# Fitting a minibinder to a deoxynucleoside kinase domain

Exposed strand edges need hydrogen-bond partners, nonpolar patches need cover, and charged side chains need water or a countercharge. This site, on a deoxynucleoside kinase domain-containing protein from Bdelloidea, presents all these demands to a 63-residue minibinder. Every structure and effect on binding described here comes from computation rather than experiment.

Target sequence: MLYNDPHRWGFTFQANAQMSLAKLHQQPAKAPVKVMERSIYSARYCFVENLYKNKILQPVEYEILKDCFEVLVSNDSCHLDLIVYLRTSPETCLERIKTRNRPEEHSITLDYLYQLHECHEQWLSSETRTMKTPVLIIDADQTREHVYSETNTHLINLASC

Starting binder: MKKKKKKRKIVFEIVTLDDDDDDYIDFIIFLARFLAKKLGKDGDKPEVEPDPDGNVIEIYFRD

Computed backbone of the complex, before any changes:
């Protein structure tokens, strides 16, 4: 099972993800607004970092992925105007996963969600991030209606400036 | 007063720990409408065109 052997395929999946996301960034936008559900920055700072922290990537594999990332983002073709971080606690995330009850998600653990959550916090809340893309953090532990209301309040406050 | 092209494309990412939560599609559309309005576009009917390969949503405003 290729998907069940991350030590064998982790580097290959991440290298392919970097290239695929770079291509998506580089596609000319056909519309005034283009929304990416994940970016090359997500792959680098959340998924590659998590695989390295869990010793799935060898040190040389990690360095190659970091170096390739830097080359790919060094031109402006991977530019983002904004990152919206829908901050969800690992506990809330697990409850939502269990409620929707998808078979492929049954093996997801709270410990794994804490590991990913830490990567997101380091990437999006750290002063060491690239600093050139604004981040809007929204509390997404709440109901969808509350998330919409909180987001609208943030956006009204920005408009008042 | 300097004139610049006002038709630049806006690219943003929405990031969540729970990538597979389908309930956030409506939120993505809501946020895209708001960002377009903040950047000076009138709120026409947005049309959502998901990329066939799955990771990009493009939002058109007509009229």
């Amino acid at each position: 099972m290729l998907y069940n052997d991350p030590h064998r395929w982790g580097f290959t999946f991440q290298a392919n993800a970097q290239m695929s996301l770079a291509k998506l960034h580089q596609q000319p936008a056909k519309a005034p607004v283009k929304v990416m559900e994940r970016s090359i920055y997500s792959a680098r700072y959340c998924f590659v970092e998590n695989l390295y922290k869990n010793k799935i990537l060898q040190p040389v594999e990690y360095e190659i992925l970091k170096d390739c990332f830097e080359v790919l983002v060094s031109n402006d073709s991977c530019h983002l105007d904004l990152i919206v971080y829908l901050r969800t606690s690992p506990e809330t995330c697990l409850e939502r996963i269990k409620t929707r009850n998808r078979p492929e998600e049954h093996s997801i653990t709270l410990d794994y969600l804490y590991q990913l959550h830490e990567c997101h916090e380091q990437w999006l809340s750290s002063e060491t991030r690239t600093m050139k893309t604004p981040v809007l953090i929204i509390d997404a532990d709440q109901t969808r209606e509350h998330v919409y209301s909180e987001t609208n309040t943030h956006l009204i406050n920005l408009a008042s400036c | 007063m300097k004139k610049k092209k006002k038709k630049r494309k806006i690219v943003f990412e929405i990031v969540t720990l729970d990538d597979d939560d389908d309930d956030y599609i409506d939120f993505i559309i809501f946020l895209a409408r708001f960002l377009a309005k903040k950047l000076g576009k009138d709120g026409d009917k947005p049309e959502v065109e998901p990329d066939p390969d799955g990771n990009v949503i493009e939002i058109y405003f007509r009229d």

Each variant makes substitutions in the best design so far and is compared with it.

## V11R + F27Y

When V11R + F27Y is modeled, the complex is about as stable as before. On the binder's first strand, Arg11 hydrogen-bonds to the backbone of target Ser77. On its helix, Tyr27 adds a hydroxyl that bonds to target Thr151. These bonds bring no evident net gain, and neither substitution is kept.

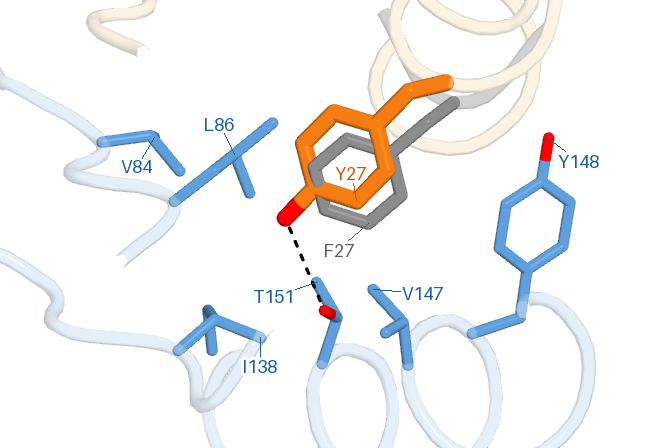
F27Y beside target Val84, Leu86, Tyr148 and Thr151, with the old side chain gray, the new one orange and target residues blue. Dashes in these pictures mark polar contacts in a single prediction; the discussion ignores those that don't recur across predictions.

## D19R + Y24R

With D19R + Y24R applied, contact with the target is expected to strengthen. Binder loop position 19 exchanges a salt bridge to target Arg38 for a nearby like charge. Helix position 24 leaves target Leu86 and forms a salt bridge with target Glu37. That pairing may outweigh the repulsion, though neither substitution is tested alone. Both carry forward.

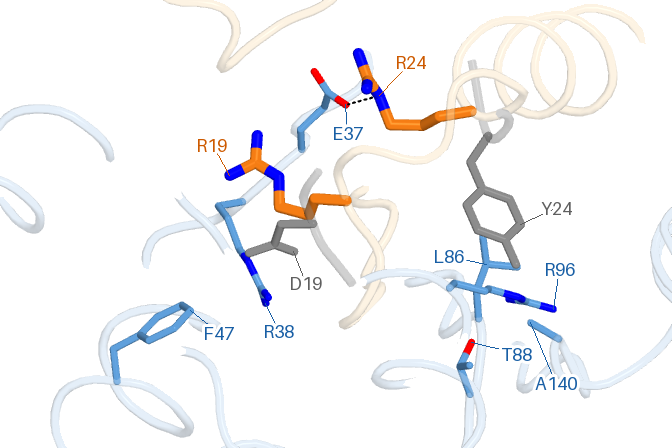
D19R + Y24R with target Glu37, Arg38 and Leu86.

## E13K + F27W + F30L

If E13K + F27W + F30L is made, the binder is predicted to bind worse. No reliable bound structure emerges, so the new contacts are unknown. The variant reverses the charge of binder Glu13, which hydrogen-bonds to target Ser39 and Ser42, and resizes both helix aromatics touching target Tyr148. It is discarded.

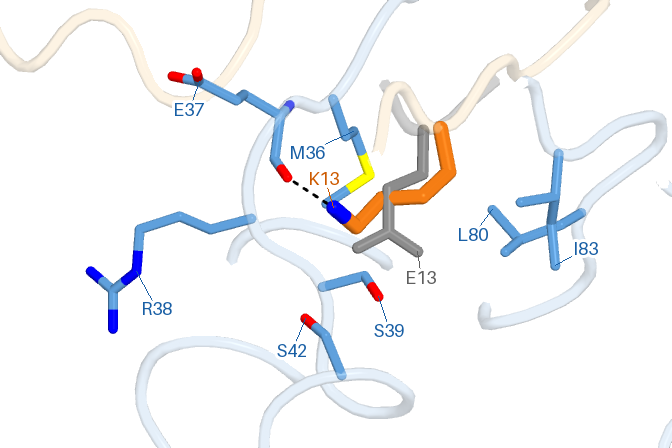
E13K with target Arg38, Ser39 and Ser42.

## E49L

The computed outcome of E49L is a less stable complex, so Glu49 stays. Neither side chain at this position on the binder's second strand contacts the target consistently. Binder Glu58 loses its hydrogen bond to target Ala31, but the contacts offer no direct explanation.

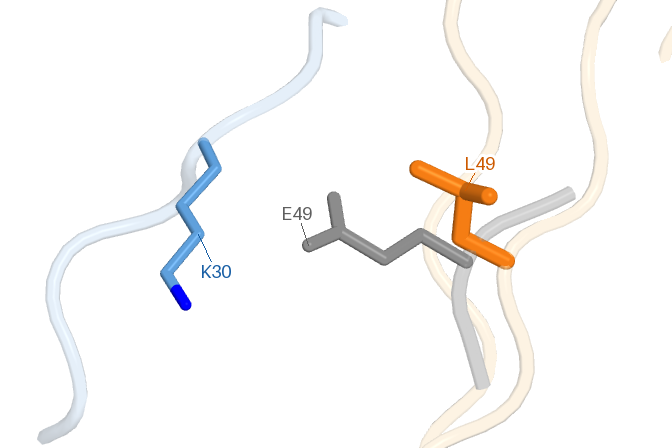
E49L with target Lys30.

## V15I

Modeling V15I stabilizes the complex, and Ile15 is kept. This binder strand residue retains its backbone bonds to target Val84 and Leu86. The longer side chain still touches target Tyr85 and Trp123, gives up Leu124, and reaches Ile83 and His120. The extra carbon probably fills this largely nonpolar pocket better.

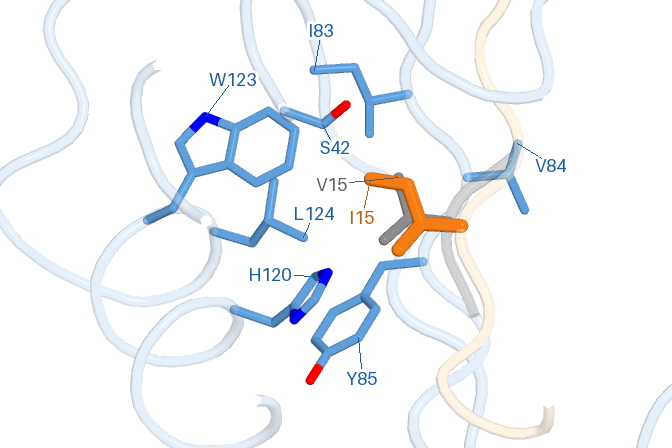
V15I among target Ile83, Tyr85, His120 and Trp123.

## I28L + D53E + I57T

When I28L + D53E + I57T is applied, predicted contact weakens sharply. On the binder, helix residue Leu28 still touches target Val35, and loop position 53 still has no regular partner. Strand residue Thr57 keeps its backbone pairing but loses contact with target Glu37. These small changes hardly explain so large a loss. The variant is dropped.

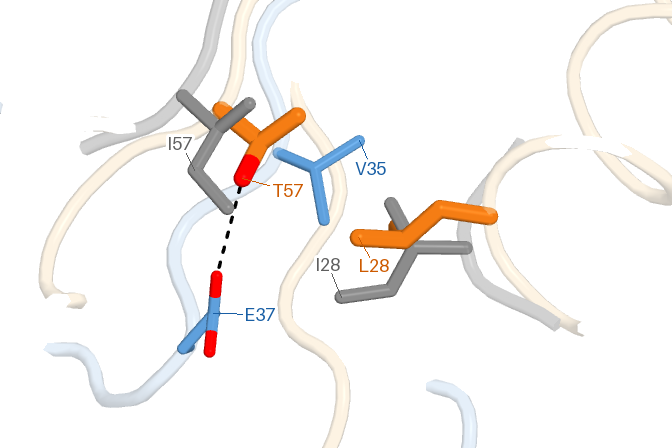
I57T + I28L beside target Val35 and Glu37.

## R8E

If R8E is made, the binder is expected to bind better, and Glu8 carries forward. This binder loop position loses its salt bridge to target Asp81 and only grazes target Pro32. The contacts do not explain the gain, but evidently this salt bridge is dispensable in the model.

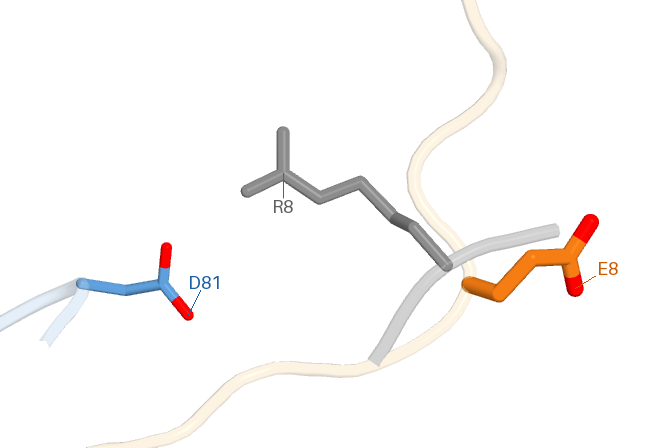
R8E with target Asp81.

## D20S + F27Y + F34I

The predicted outcome of D20S + F27Y + F34I is a more stable complex, and all three are kept. Binder Ser20, in a loop, remains marginal to the interface. Along the helix, Tyr27 again bonds to target Thr151, while Ile34 touches target Asn152 as well as Leu155. A closer helix fit is plausible, but F27Y also appeared in a neutral variant, and no substitution can claim the gain alone.

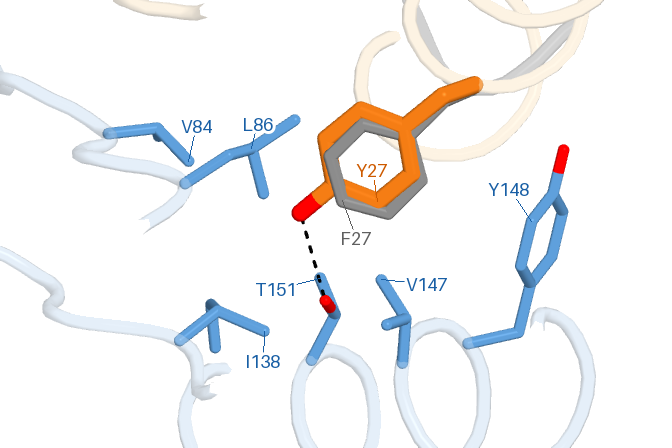
F27Y with target Val84, Leu86, Tyr148 and Thr151.

## I14M + D18A + F30V

When I14M + D18A + F30V is modeled, the complex is strongly destabilized. In the binder loop, Ala18 cannot reproduce the aspartate's hydrogen bond to target Thr88 or salt bridge to Arg96. Binder Met14 loses contact with target Glu37, and the smaller Val30 no longer reaches target Thr151. Any of these losses could contribute, and the variant is set aside.

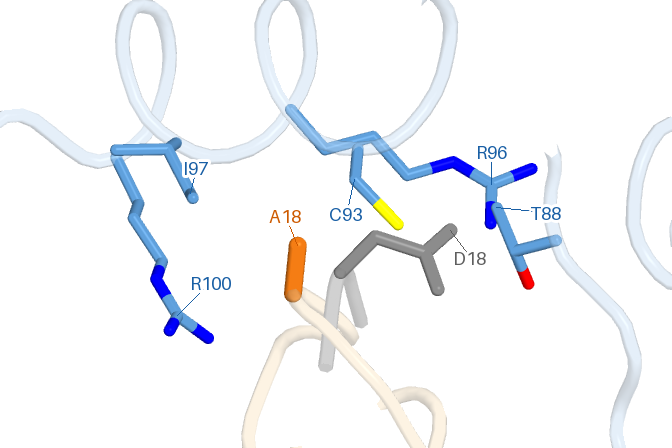
D18A with target Thr88, Cys93, Arg96 and Arg100.

## V11I

With V11I applied, predicted contact stays about the same, so Val11 remains. Binder Ile11 keeps the backbone bonds to target Asp81 and touches Lys34, though no longer Met36. The backbone may matter more here than the side chain.

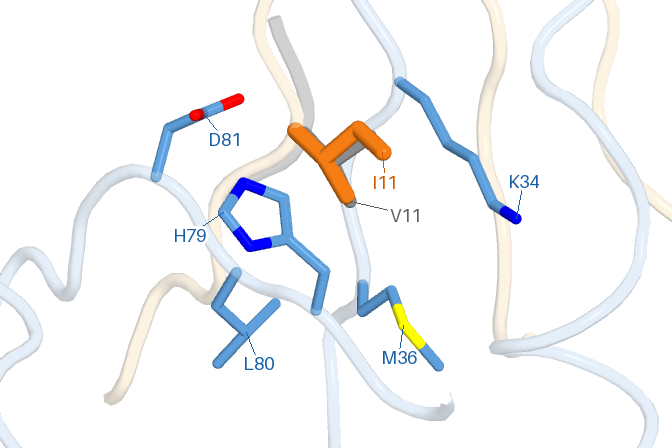
V11I with target Lys34, Met36 and Asp81.

## F12I

If F12I is made, the binder is predicted to bind worse. Binder Ile12 preserves the strand pairing and touches target Leu82, but loses Val33 and Val35. The broad aromatic ring seems to cover this hydrophobic patch better, and Phe12 stays.

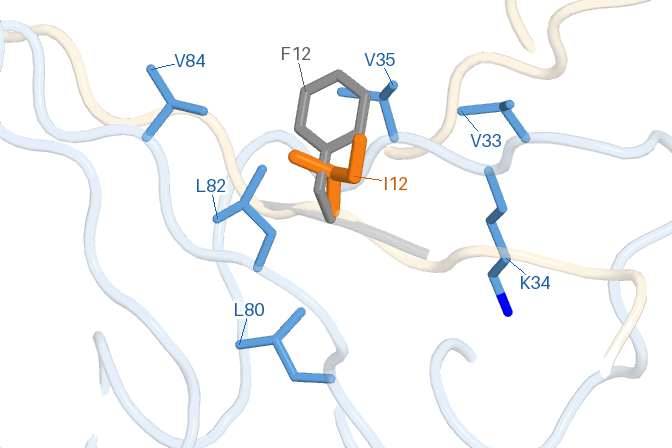
F12I with target Val33, Val35 and Leu82.

## D18G + K38L

The computed outcome of D18G + K38L is destabilization. Binder Gly18 retains only a backbone bond to target Arg100, losing Thr88, Cys93 and Arg96. On the binder helix, Leu38 trades lysine's hydrogen bond to the backbone of target Leu155 for contact with Ala159. The lost polar bonds may be responsible, and neither substitution is kept.

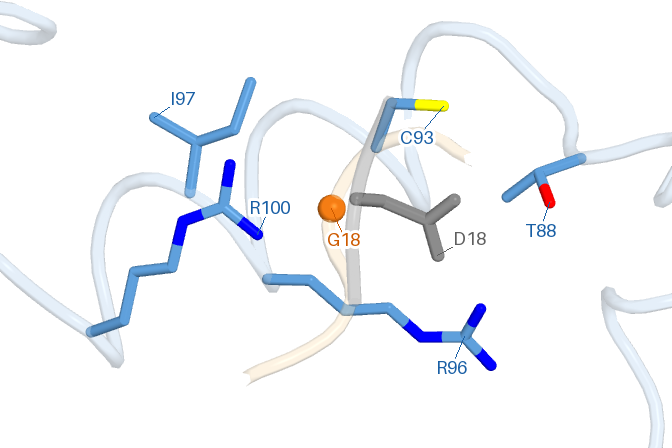
D18G with target Thr88, Arg96 and Arg100.

## I14V + I15L + G54H

Modeling I14V + I15L + G54H destabilizes the complex. Binder Leu15 keeps its pocket contacts and adds target Leu124, while loop residue His54 only brushes target Glu37. Binder Val14 touches target Leu86 but loses its backbone bond to Met36, and binder Asp18 loses its bond to target Thr88. A shifted strand and loop could be the cause. The variant is dropped.

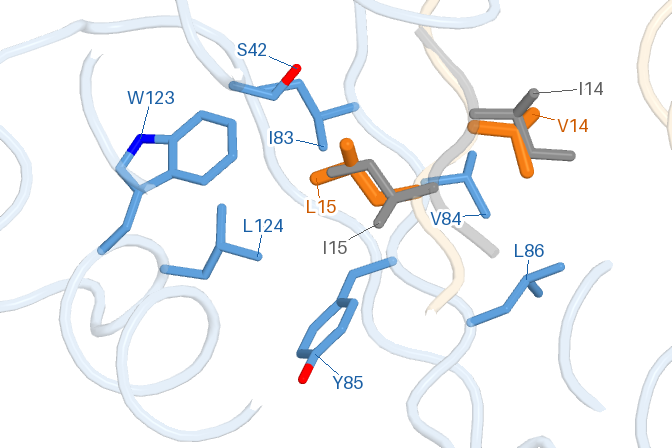
I15L + I14V with target Tyr85, Leu86, Trp123 and Leu124.

## I14L

When I14L is applied, contact is expected to remain much the same. Binder Leu14 keeps the backbone bond to target Met36 and exchanges contact with Glu37 for Val84 and Leu86. The trade appears even, so Ile14 stays.

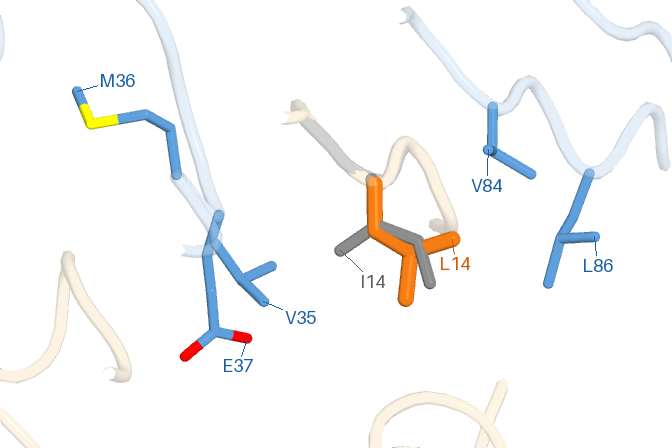
I14L with target Met36, Glu37, Val84 and Leu86.

## K9A + V11I + T16A

If K9A + V11I + T16A is made, the binder is predicted to bind about equally well. Binder Ala9 loses target Ala29 and Ala31 but keeps Pro32. Binder Ile11 remains paired with target Asp81, and Ala16 still touches target Leu86. Loop positions 9 and 16 appear tolerant of trimming, but nothing carries forward.

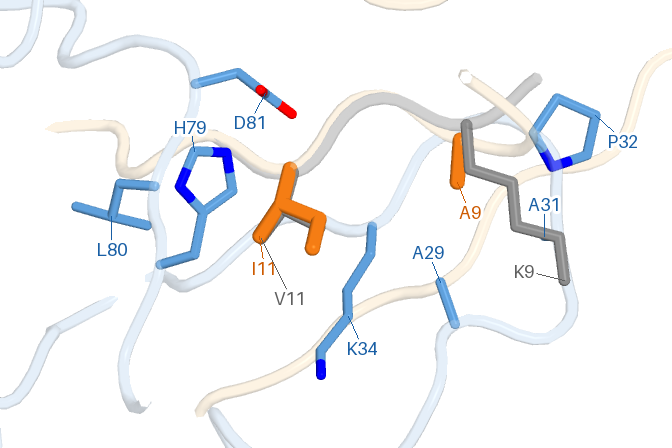
V11I + K9A with target Ala29, Pro32, Lys34 and Asp81.

## K9V + F12I

The predicted outcome of K9V + F12I is a less stable complex. Binder Val9 touches target Ala29 without lysine's hydrogen bond, and Ile12 again loses target Val33 and Val35. Since F12I alone is unfavorable, it is the likelier cause. The pair is discarded.

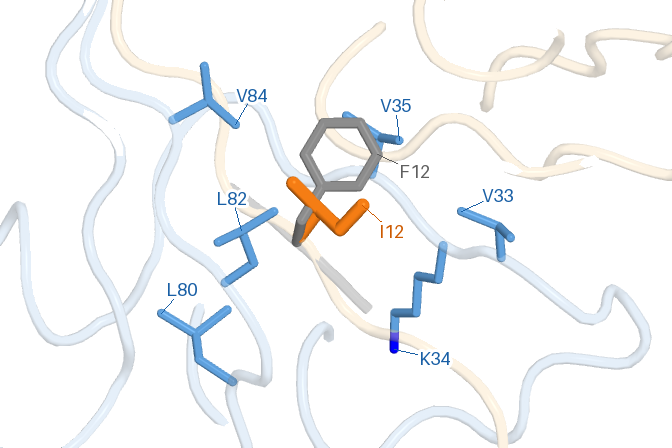
F12I with target Val33, Val35 and Leu82.

## E13F + D18N + N55H

When E13F + D18N + N55H is modeled, the complex is greatly destabilized, and the variant is dropped. Binder Phe13 touches more target residues but cannot hydrogen-bond to Ser39 or Ser42. Neutral binder Asn18 loses target Thr88 and Arg96, and loop residue His55 loses a bond to the backbone of target Arg38. Added bulk apparently cannot replace these polar interactions.

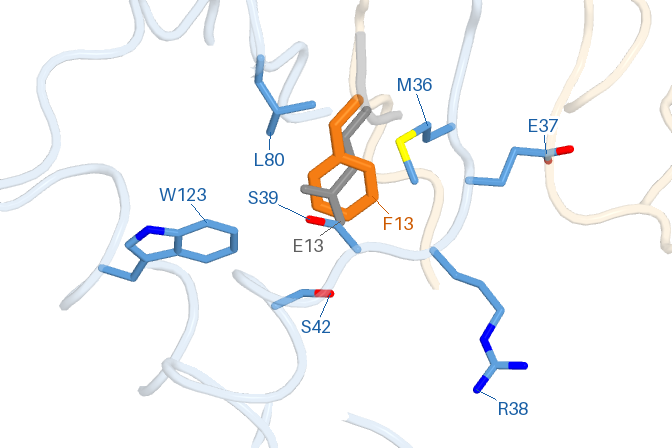
E13F with target Arg38, Ser39, Ser42 and Trp123.

## What this target wants from a binder

The best design carries R8E + V15I + D19R + D20S + Y24R + F27Y + F34I and is predicted to bind far better than the starting binder.

Final binder: MKKKKKKEKIVFEIITLDRSDDDRIDYIIFLARILAKKLGKDGDKPEVEPDPDGNVIEIYFRD

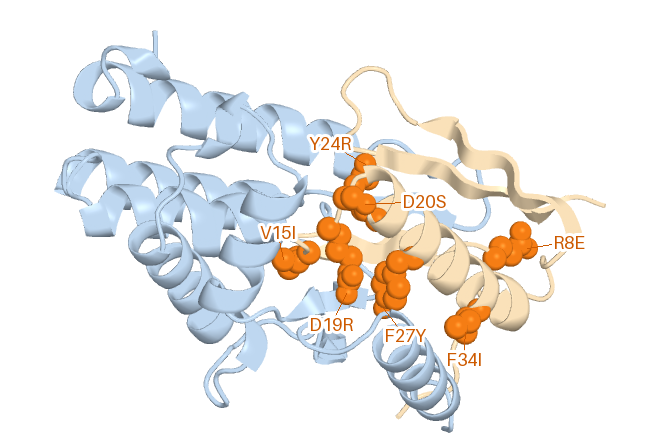
The final complex, with the target pale blue, the binder pale orange and side chains that differ from the start as orange spheres.

The predictions favor a binder whose residues 10 to 15 pair with two target strands, around Lys34 and Val84, while residues 57 and 59 pair with target Val35 and Val33. Single substitutions give the clearest side-chain preferences on the binder: phenylalanine over isoleucine at 12, isoleucine over valine at 15, and glutamate over arginine at 8 and over leucine at 49, the last two unexplained. Positions 11 and 14 accept some aliphatic exchanges.

Combined substitutions suggest, less firmly, keeping binder Glu13 for target Ser39 and Ser42, and binder Asp18 for target Thr88 and Arg96. The favored helix offers Arg24 to target Glu37 and lays Tyr27, Phe30 and Ile34 along the target helix from Tyr148 to Leu155.

The models argue against shrinking binder Phe12, and every variant that replaces Glu13, Asp18 or Phe30 is predicted to bind worse. Extra contacts alone are a poor guide, especially when they come at the cost of a well-placed polar bond.